The target was a phage tail assembly chaperone-like domain-containing protein.

Target sequence: MNKMIKNWIYNGIHLMNFPVSNTDDGGRKMNKSLSPEFLTAAYQEERWSEVRAERDALIAATNSIYMRHSREIRSGKIVDDVDNRTTLSSSDLTKLDSYVQTLADIPQQFSDPDAVVLPPFPEF

Starting nanobody, numbered sequentially along the chain: QLQLVESGGGLVQAGGSMRLSCAASRNLNLNRMGWHRQAPGKQRELVAKIIYTAPFYADSVKGRFTISRDNTKNTVYLQMNSLKVEDTAVYYCAASQSFGSWDYWGQGTQVTVSS

Folding the sequences together gives this model.
């Protein structure tokens, strides 16, 4: 509802807890030199930075799963093998790869950072 | 459906510690949980959030507060150390599927820090 710029700096301009509306509680314009386009861009840039940080945390959480799989392969385990199989099946690997790709593609698939939904971490 | 229940609030002296808990009615495997607070006459503000296992903090609480989850993933905690009078607020647990909003809220627990 009230979109706020938390802490954003560009070309010597520092916005801290600044409303995108450029209005105070009484409806008065707070800074006449700031355009709606500038404030919207600052807001969206800050929101995209936060989306990317959350997305990157989820991608990073998959690293240990891939590393374990790689170790199992090096030790001689075989995907989907009857007797000596890896912990992840080929289906599990497809699910994990698709999850990571979906996360990586978020900036291309959404124009509004506030509409982003982060998919649940997969279960195997 | 999803229910969040906070506990652990109360009265504490400045400089003290307190641990808040948030029990979820189901496993929140997805991830996005946070603690917000609202002091009298102020807007509700994010204090900390945890994305899977990665914590993020408001500047006002960095180094003093720690958000964590237990190994069962049904409970999220907020450990609050070096408490200040300005930390006095109702603390709410929240969870979300989307980035731009918080979809589920607990009832809140009062934390009062006395001088």
């Amino acid at each position: 509802m009230n979109k706020m710029i938390k802490n954003w700096i560009y070309n010597g301009i520092h916005l801290m807890n600044f409303p995108v509306s450029n209005t105070d509680d009484g409806g008065r314009k707070m800074n006449k030199s700031l355009s709606p386009e500038f404030l919207t861009a600052a807001y969206q840039e800050e929101r995209w930075s936060e989306v990317r940080a959350e997305r990157d945390a989820l991608i990073a959480a998959t690293n240990s799963i891939y590393m374990r799989h790689s170790r199992e392969i090096r030790s001689g385990k075989i995907v989907d093998d009857v007797d000596n199989r890896t912990t992840l099946s080929s289906s599990d690997l497809t699910k994990l790869d698709s999850y990571v790709q979906t996360l990586a593609d978020i900036p291309q698939q959404f124009s509004d950072p506030d509409a982003v939904v982060l998919p649940p971490f997969p279960e195997f | 459906q999803l229910q969040l229940v906070e506990s652990g609030g109360g009265l504490v002296q400045a400089g003290g510690s307190m641990r808040l808990s948030c029990a979820a009615s189901r496993n929140l495997n997805l991830n996005r949980m946070g603690w917000h607070r609202q002091a009298p006459g102020k807007q509700r503000e994010l204090v900390a959030k945890i994305i899977y296992t990665a914590p993020f903090y408001a500047d006002s609480v960095k180094g003093r507060f720690t958000i964590s989850r237990d190994n069962t993933k049904n409970t999220v905690y907020l450990q609050m150390n070096s408490l200040k009078v300005e930390d006095t607020a109702v603390y709410y647990c929240a969870a979300s599927q989307s980035f731009g909003s918080w979809d589920y809220w607990g009832q809140g627990t009062q934390v009062t820090v006395s001088s």

All structures and binding effects described here came from computational prediction, not from bench measurements.

Round 1 examined binder changes L30->F, N31->Q, F99->Y and G100->K. L30 had no steady contact, N31 lay against target L58, and G100 grazed target D114. F99 sat among target R47, E50, V51, E54 and V116, with a backbone hydrogen bond to V116. Predicted binding was greatly diminished. No reliable pose emerged, leaving the cause unclear, and the starting design remained the baseline.

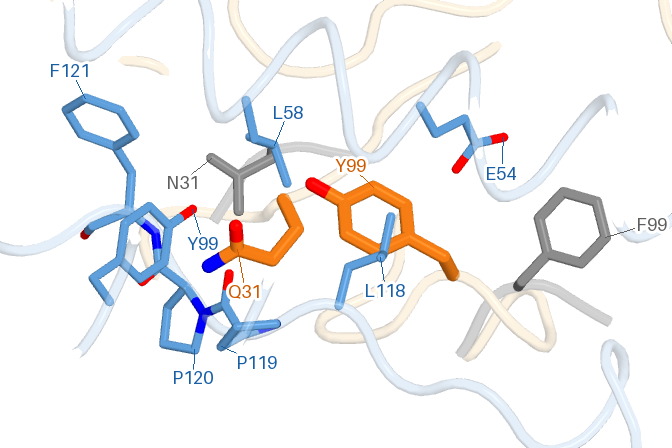
F99->Y and N31->Q are overlaid on the earlier pose near target E54, L58 and L118, with old side chains gray, new ones orange and target residues blue. Here and below, any dashes link polar atoms that lie close in one sampled model; the text follows the consensus of the predictions, so the two can differ.

Round 2 made N29->L, R32->K, Y52->H and S98->R. N29 had touched target E123, R32 had formed a salt bridge with target E54, Y52 had rested on target A61 and F121, and S98 had brushed target V116 and V117. This binder was predicted to engage about as tightly as the baseline, which was kept. In a shifted pose, L29 made no steady contact, K32 retained the salt bridge, H52 hydrogen-bonded to target Y99 and P119, and R98 paired with target D114 but approached positively charged R47. Gains and losses may have cancelled.

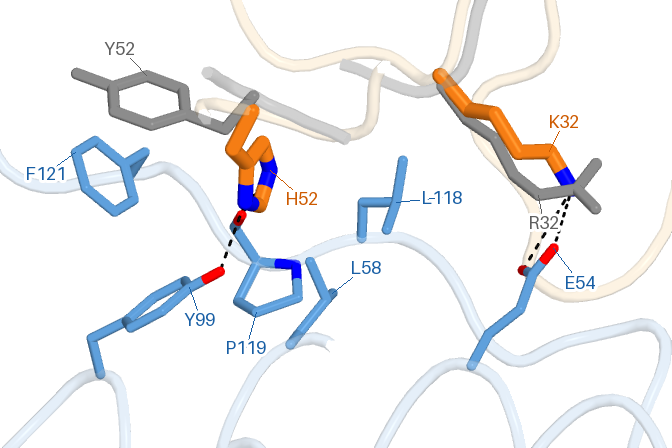
Y52->H and R32->K appear near target E54, Y99 and F121, with the old binder overlaid on the new pose.

Round 3 combined I51->F, where isoleucine had contacted target E54, A57 and L58, with F99->L, at the site beside target V51 and V116. Predicted affinity fell sharply relative to the baseline. The binder could not be placed confidently. A ring at position 51 may have crowded the target helix, though neither change was isolated.

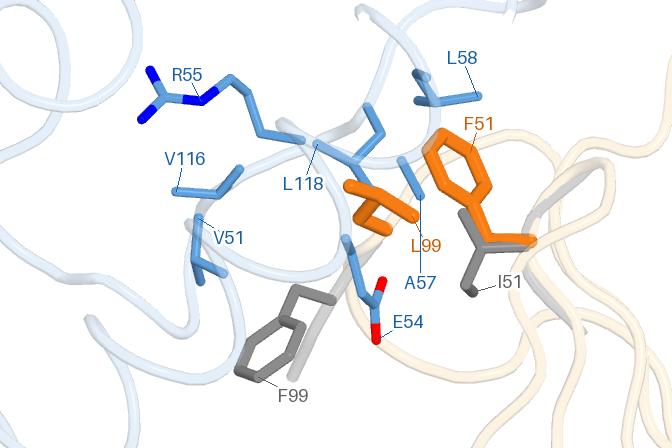
F99->L and I51->F are overlaid on the earlier pose near target V51, L58 and V116.

Round 4 introduced R32->N and Y52->L, replacing the partners of target E54 and of target A61 and F121, respectively. Set against the baseline, the variant's predicted binding was far inferior. There was no dependable pose; losing the positive charge, the aromatic ring or both could have been responsible.

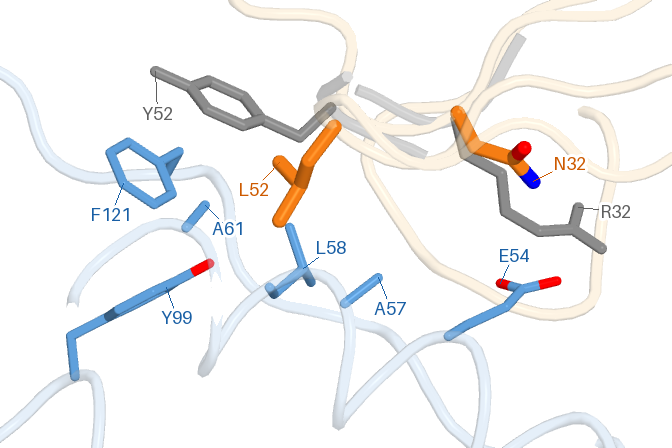
Y52->L and R32->N are overlaid on the earlier pose near target E54, A61 and F121.

Round 5 tried L30->I, R32->N, S98->V and F99->R. L30 and S98 had made little contact, whereas R32 had paired with target E54 and F99 had covered target V51 and V116. Of the two designs, the baseline was by far the better predicted binder. No convincing complex formed. Asparagine could not supply a salt bridge, and arginine may have suited the valine patch poorly.

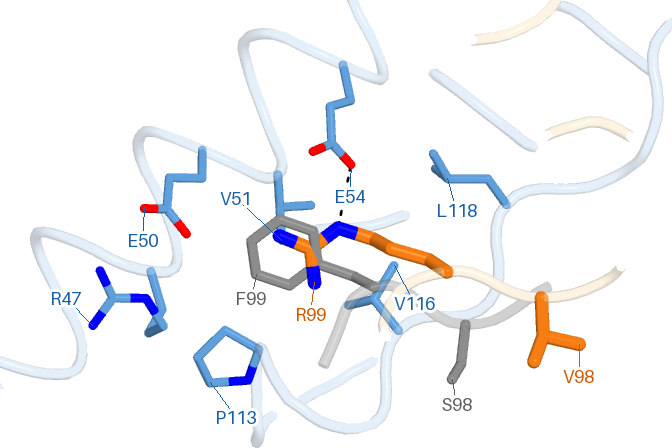
F99->R and S98->V are shown with target R47, V51 and V116.

Round 6 examined K49->S, I51->V, Y52->F and F56->I, all in CDR2. K49 had formed a salt bridge with target E54, while the others had lined the target helix from A53 to A61. Modelled binding was much weakened. The pose was unresolved, so the loss of lysine's charge was only one possible explanation.

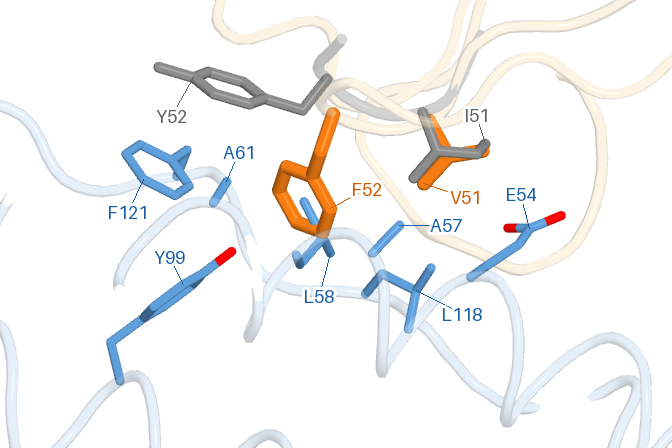
Y52->F and I51->V are overlaid on the earlier pose near target A57, L58 and F121.

Round 7 made I51->D and Y52->I, at neighbors that together had covered target E54, A57, L58, A61 and F121. This binder was predicted to engage far less tightly than the baseline. It had no reliable placement. Aspartate plausibly fitted badly beside acidic target E54 and nonpolar L58, although the lost tyrosine could also have mattered.

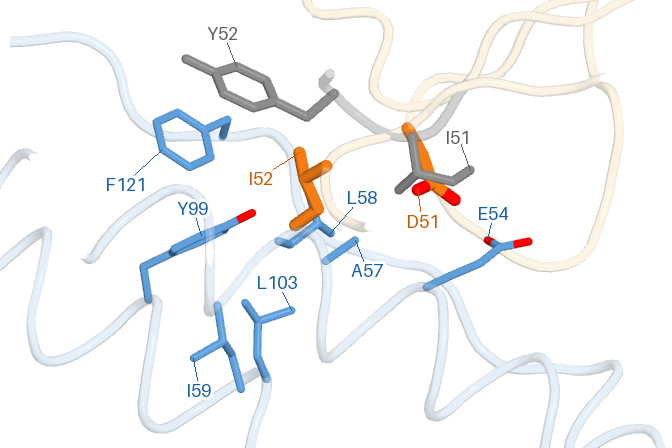
Y52->I and I51->D are overlaid on the earlier pose near target E54, L58 and F121.

Round 8 combined R32->K, A54->P, F99->Y and G100->A. Binder A54 and G100 had only skimmed target A57 and D114, respectively, while R32 and F99 had both met target E54. Computed affinity dropped steeply from the baseline, and no trustworthy pose emerged. Since R32->K had been tolerated in round 2, suspicion fell more on the other changes, including the tyrosine shared with round 1.

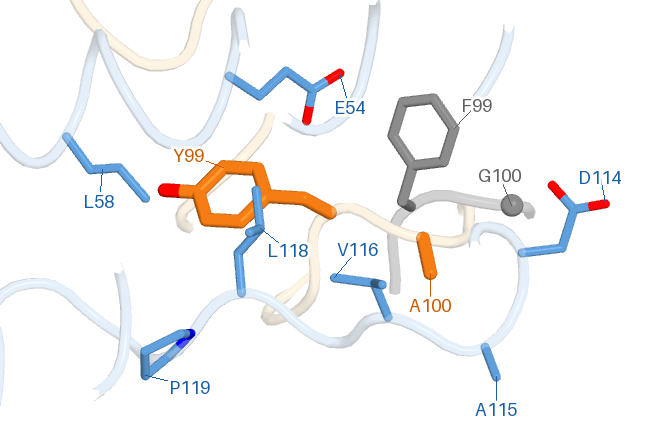
F99->Y and G100->A are overlaid on the earlier pose near target D114, V116 and L118.

Round 9 paired I51->V with F99->P. I51 had lain on target E54, A57 and L58, and F99 had spanned target R47, E50, V51, E54 and V116. Against the baseline, predicted binding was superior, and both changes were carried forward. Binder V51 still met target E54 and L58. P99 nestled against target V51, V116 and L118, its backbone hydrogen-bonding to target R47, and binder N29 reached target P120. Proline's compact ring may have fitted this nonpolar patch while stiffening CDR3, but its contribution was not separated from valine's.

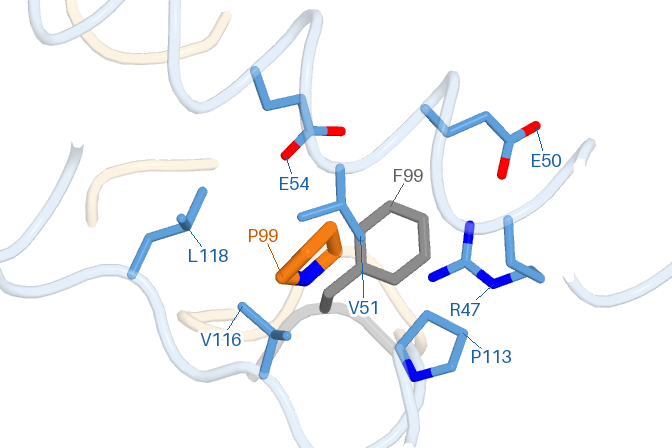
F99->P is shown with target R47, V51, V116 and L118.

Round 10 tried R32->N and P99->I. R32 had paired with target E54, and P99 had contacted target R47, V51, V116 and L118. The better predicted binder, by a wide margin, was the baseline. N32 had no steady contact, I99 moved to target E54, L58 and L118, and binder N31 lost hydrogen bonds to the backbone of target L118 and P119. The missing salt bridge and displaced CDR3 probably both contributed.

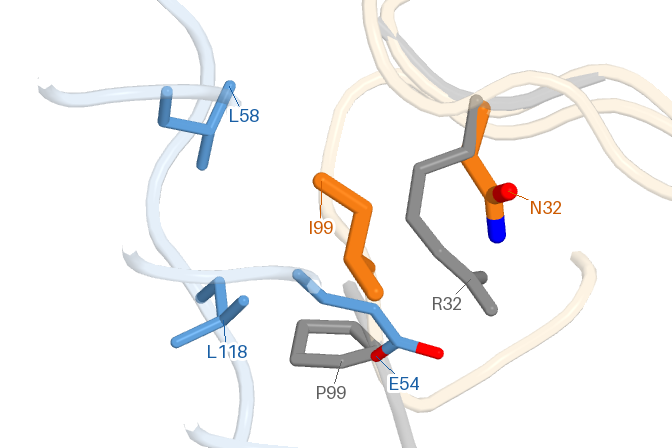
P99->I and R32->N appear near target E54, L58 and L118, with the old binder overlaid on the new pose.

Round 11 examined N31->F and R32->K. N31 had touched target L58 and hydrogen-bonded to the backbone of target L118, P119 and F121, while R32 had paired with target E54. Predicted binding was severely reduced. No pose was dependable, but lysine preserved the charge, making phenylalanine's bulk against the target loop the likelier problem.

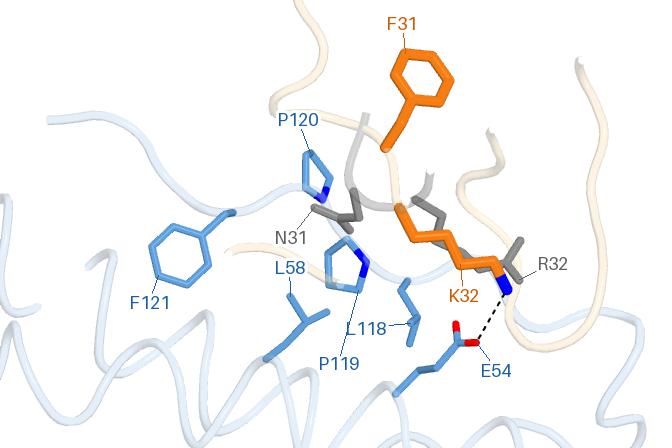
N31->F and R32->K are shown with target E54, L58 and P119.

Round 12 made L28->D, N31->S, S98->R and S101->Y. L28 and S101 had lacked steady contacts, N31 had bonded to the target loop around P119, and S98 to the backbone of target V116. This binder was predicted to engage far more tightly than the baseline and replaced it. D28 made no steady contact and S31 only grazed the target, but R98 lay against target V117, and Y101 rested on and hydrogen-bonded to target D114. Binder R32 gained contact with target L118, while Q97 added contact with target V117 and a hydrogen bond to the L118 backbone. Broader coverage of this loop probably outweighed the lost hydrogen bonds, though no single change could be credited.

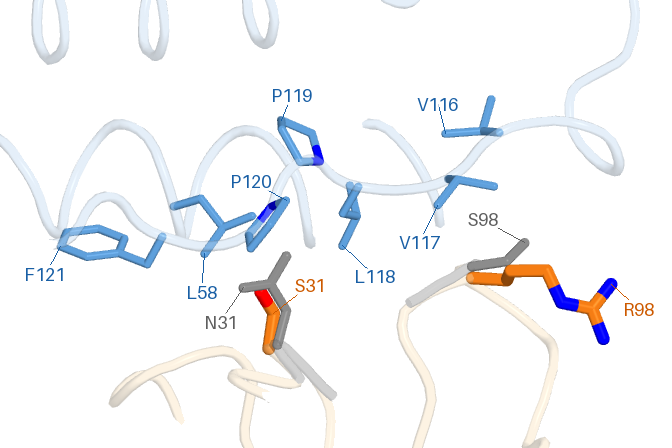
N31->S and S98->R are shown with target L58, V117 and P119.

Round 13 introduced N29->W and A54->W. N29 had touched target P120 and bonded to the F121 backbone, while binder A54 had scarcely reached target A57. Predicted affinity decreased greatly relative to the baseline. W29 found no steady partner. W54 contacted target L58, A61, I65 and F121, but binder R32 and V51 lost their packing against target E54, suggesting that the added bulk disturbed the existing fit.

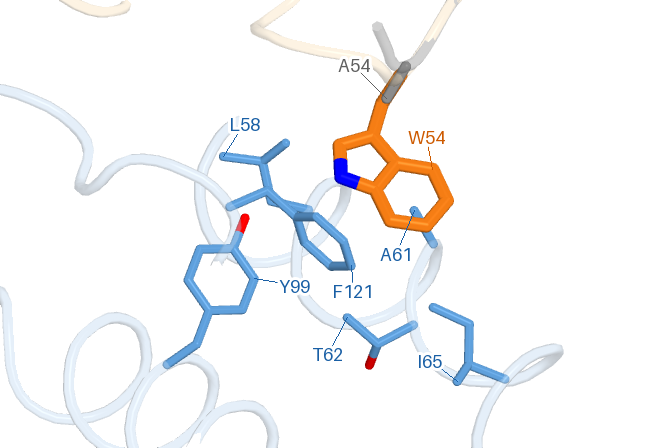
A54->W appears near target L58, A61, I65 and F121, with the old binder overlaid on the new pose.

Round 14 combined P55->T and Q97->V. P55 had no steady contact, whereas Q97 had lain along target V117 and L118, bonding to the L118 backbone through both its main chain and side chain. Beside the baseline, modelled binding proved far inferior. T55 stayed out of steady contact, V97 merely brushed target V117, and binder N29 lost its hold on the target loop. Valine's lack of an amide was a likely cause.

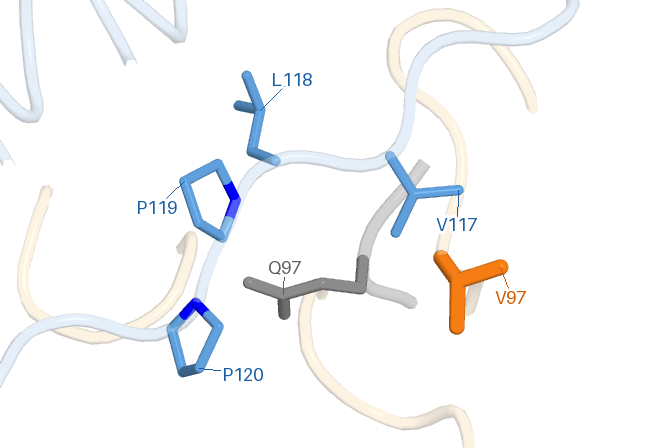
Q97->V is shown with target V117, L118 and P119.

Round 15 paired Q97->V with Y101->E, replacing the hydrogen-bond partners of target L118 and D114. Of the two designs, the baseline was predicted to bind much better. V97 touched target V117 without bonding to L118, and E101 placed a negative charge near target D114. Repulsion probably compounded the loss of glutamine.

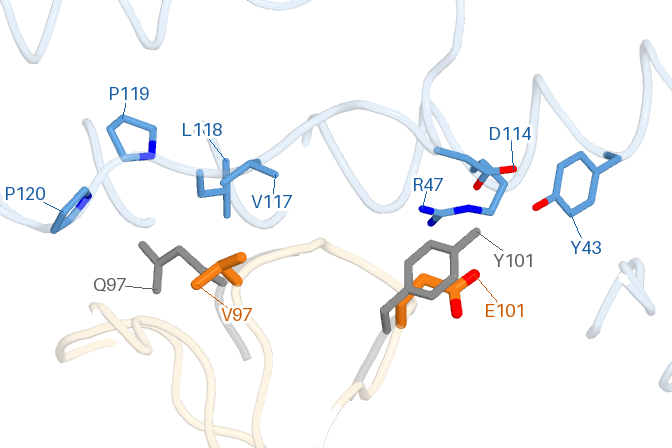
Q97->V and Y101->E are shown with target D114, V117 and L118.

Round 16 examined N29->R and P99->F. N29 had held target P120 and F121, and P99 had contacted target R47, V51, E54, V116 and L118. Computed binding was greatly diminished. R29 formed a salt bridge with target E123 and F99 recovered its original contacts, while binder Q97 lost its packing on target V117. The new charge pair apparently could not make up for the altered fit along the target loop.

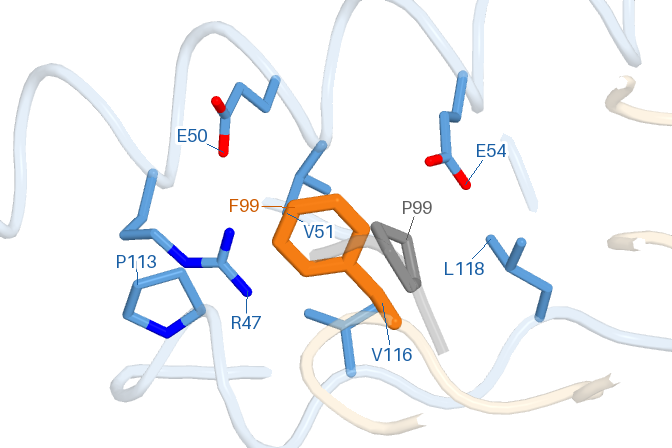
P99->F is shown with target R47, V51, V116 and L118.

Round 17 made V51->I, F56->L, G100->H and Y101->L. Binder V51 and F56 had lined the target helix from A53 to L58, G100 had grazed target R47 and E50, and Y101 had bonded to target D114. This binder was predicted to engage far less tightly than the baseline. I51 retained only target E54, L56 met target E54 and A57, and L101 left target D114. H100 bonded to target R47, but binder P99 and Q97 lost hydrogen bonds to target R47 and L118, respectively. The losses in CDR2 and CDR3 probably outweighed histidine's gains.

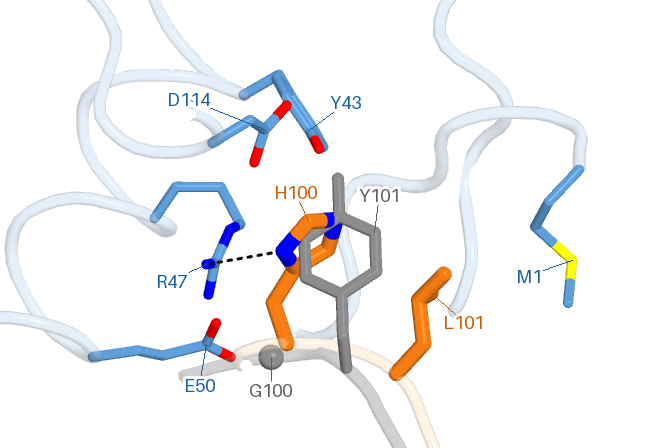
G100->H and Y101->L are shown with target M1, R47 and D114.

The best design overall came from round 12 and was predicted to bind far better than the start. It carried L28->D, N31->S, I51->V, S98->R, F99->P and S101->Y.

Final sequence: QLQLVESGGGLVQAGGSMRLSCAASRNDNLSRMGWHRQAPGKQRELVAKIVYTAPFYADSVKGRFTISRDNTKNTVYLQMNSLKVEDTAVYYCAASQRPGYWDYWGQGTQVTVSS

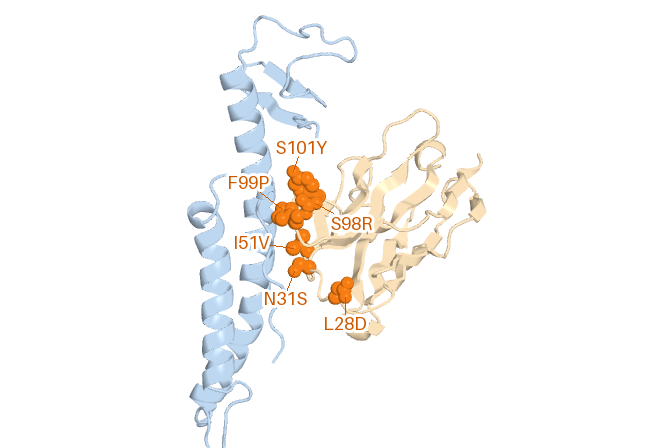
The whole final complex is shown with the target pale blue, the binder pale orange and side chains that differ from the start as orange spheres.

The predictions favored a binder that held both the target helix around E54 and the target loop from D114 to F121. On the helix, that meant positive residues at binder 32 and 49 to pair with target E54, a small hydrophobic residue at binder 51, and aromatics at 52 and 56. Toward the loop, they favored binder N29 and Q97 for hydrogen bonds to the target backbone, R98 along target V117, a compact P99 between target V51, V116 and L118, and Y101 against target D114, with a small serine accepted at binder 31.

They disfavored designs with bulky residues at binder 31, no charge at 32, valine at 97, or acids at 51 or 101 facing acidic target residues. Tryptophans at 29 and 54, or a larger residue in place of P99, brought new contacts at the cost of established ones. Because changes always came in groups, each preference for a single position remained an inference.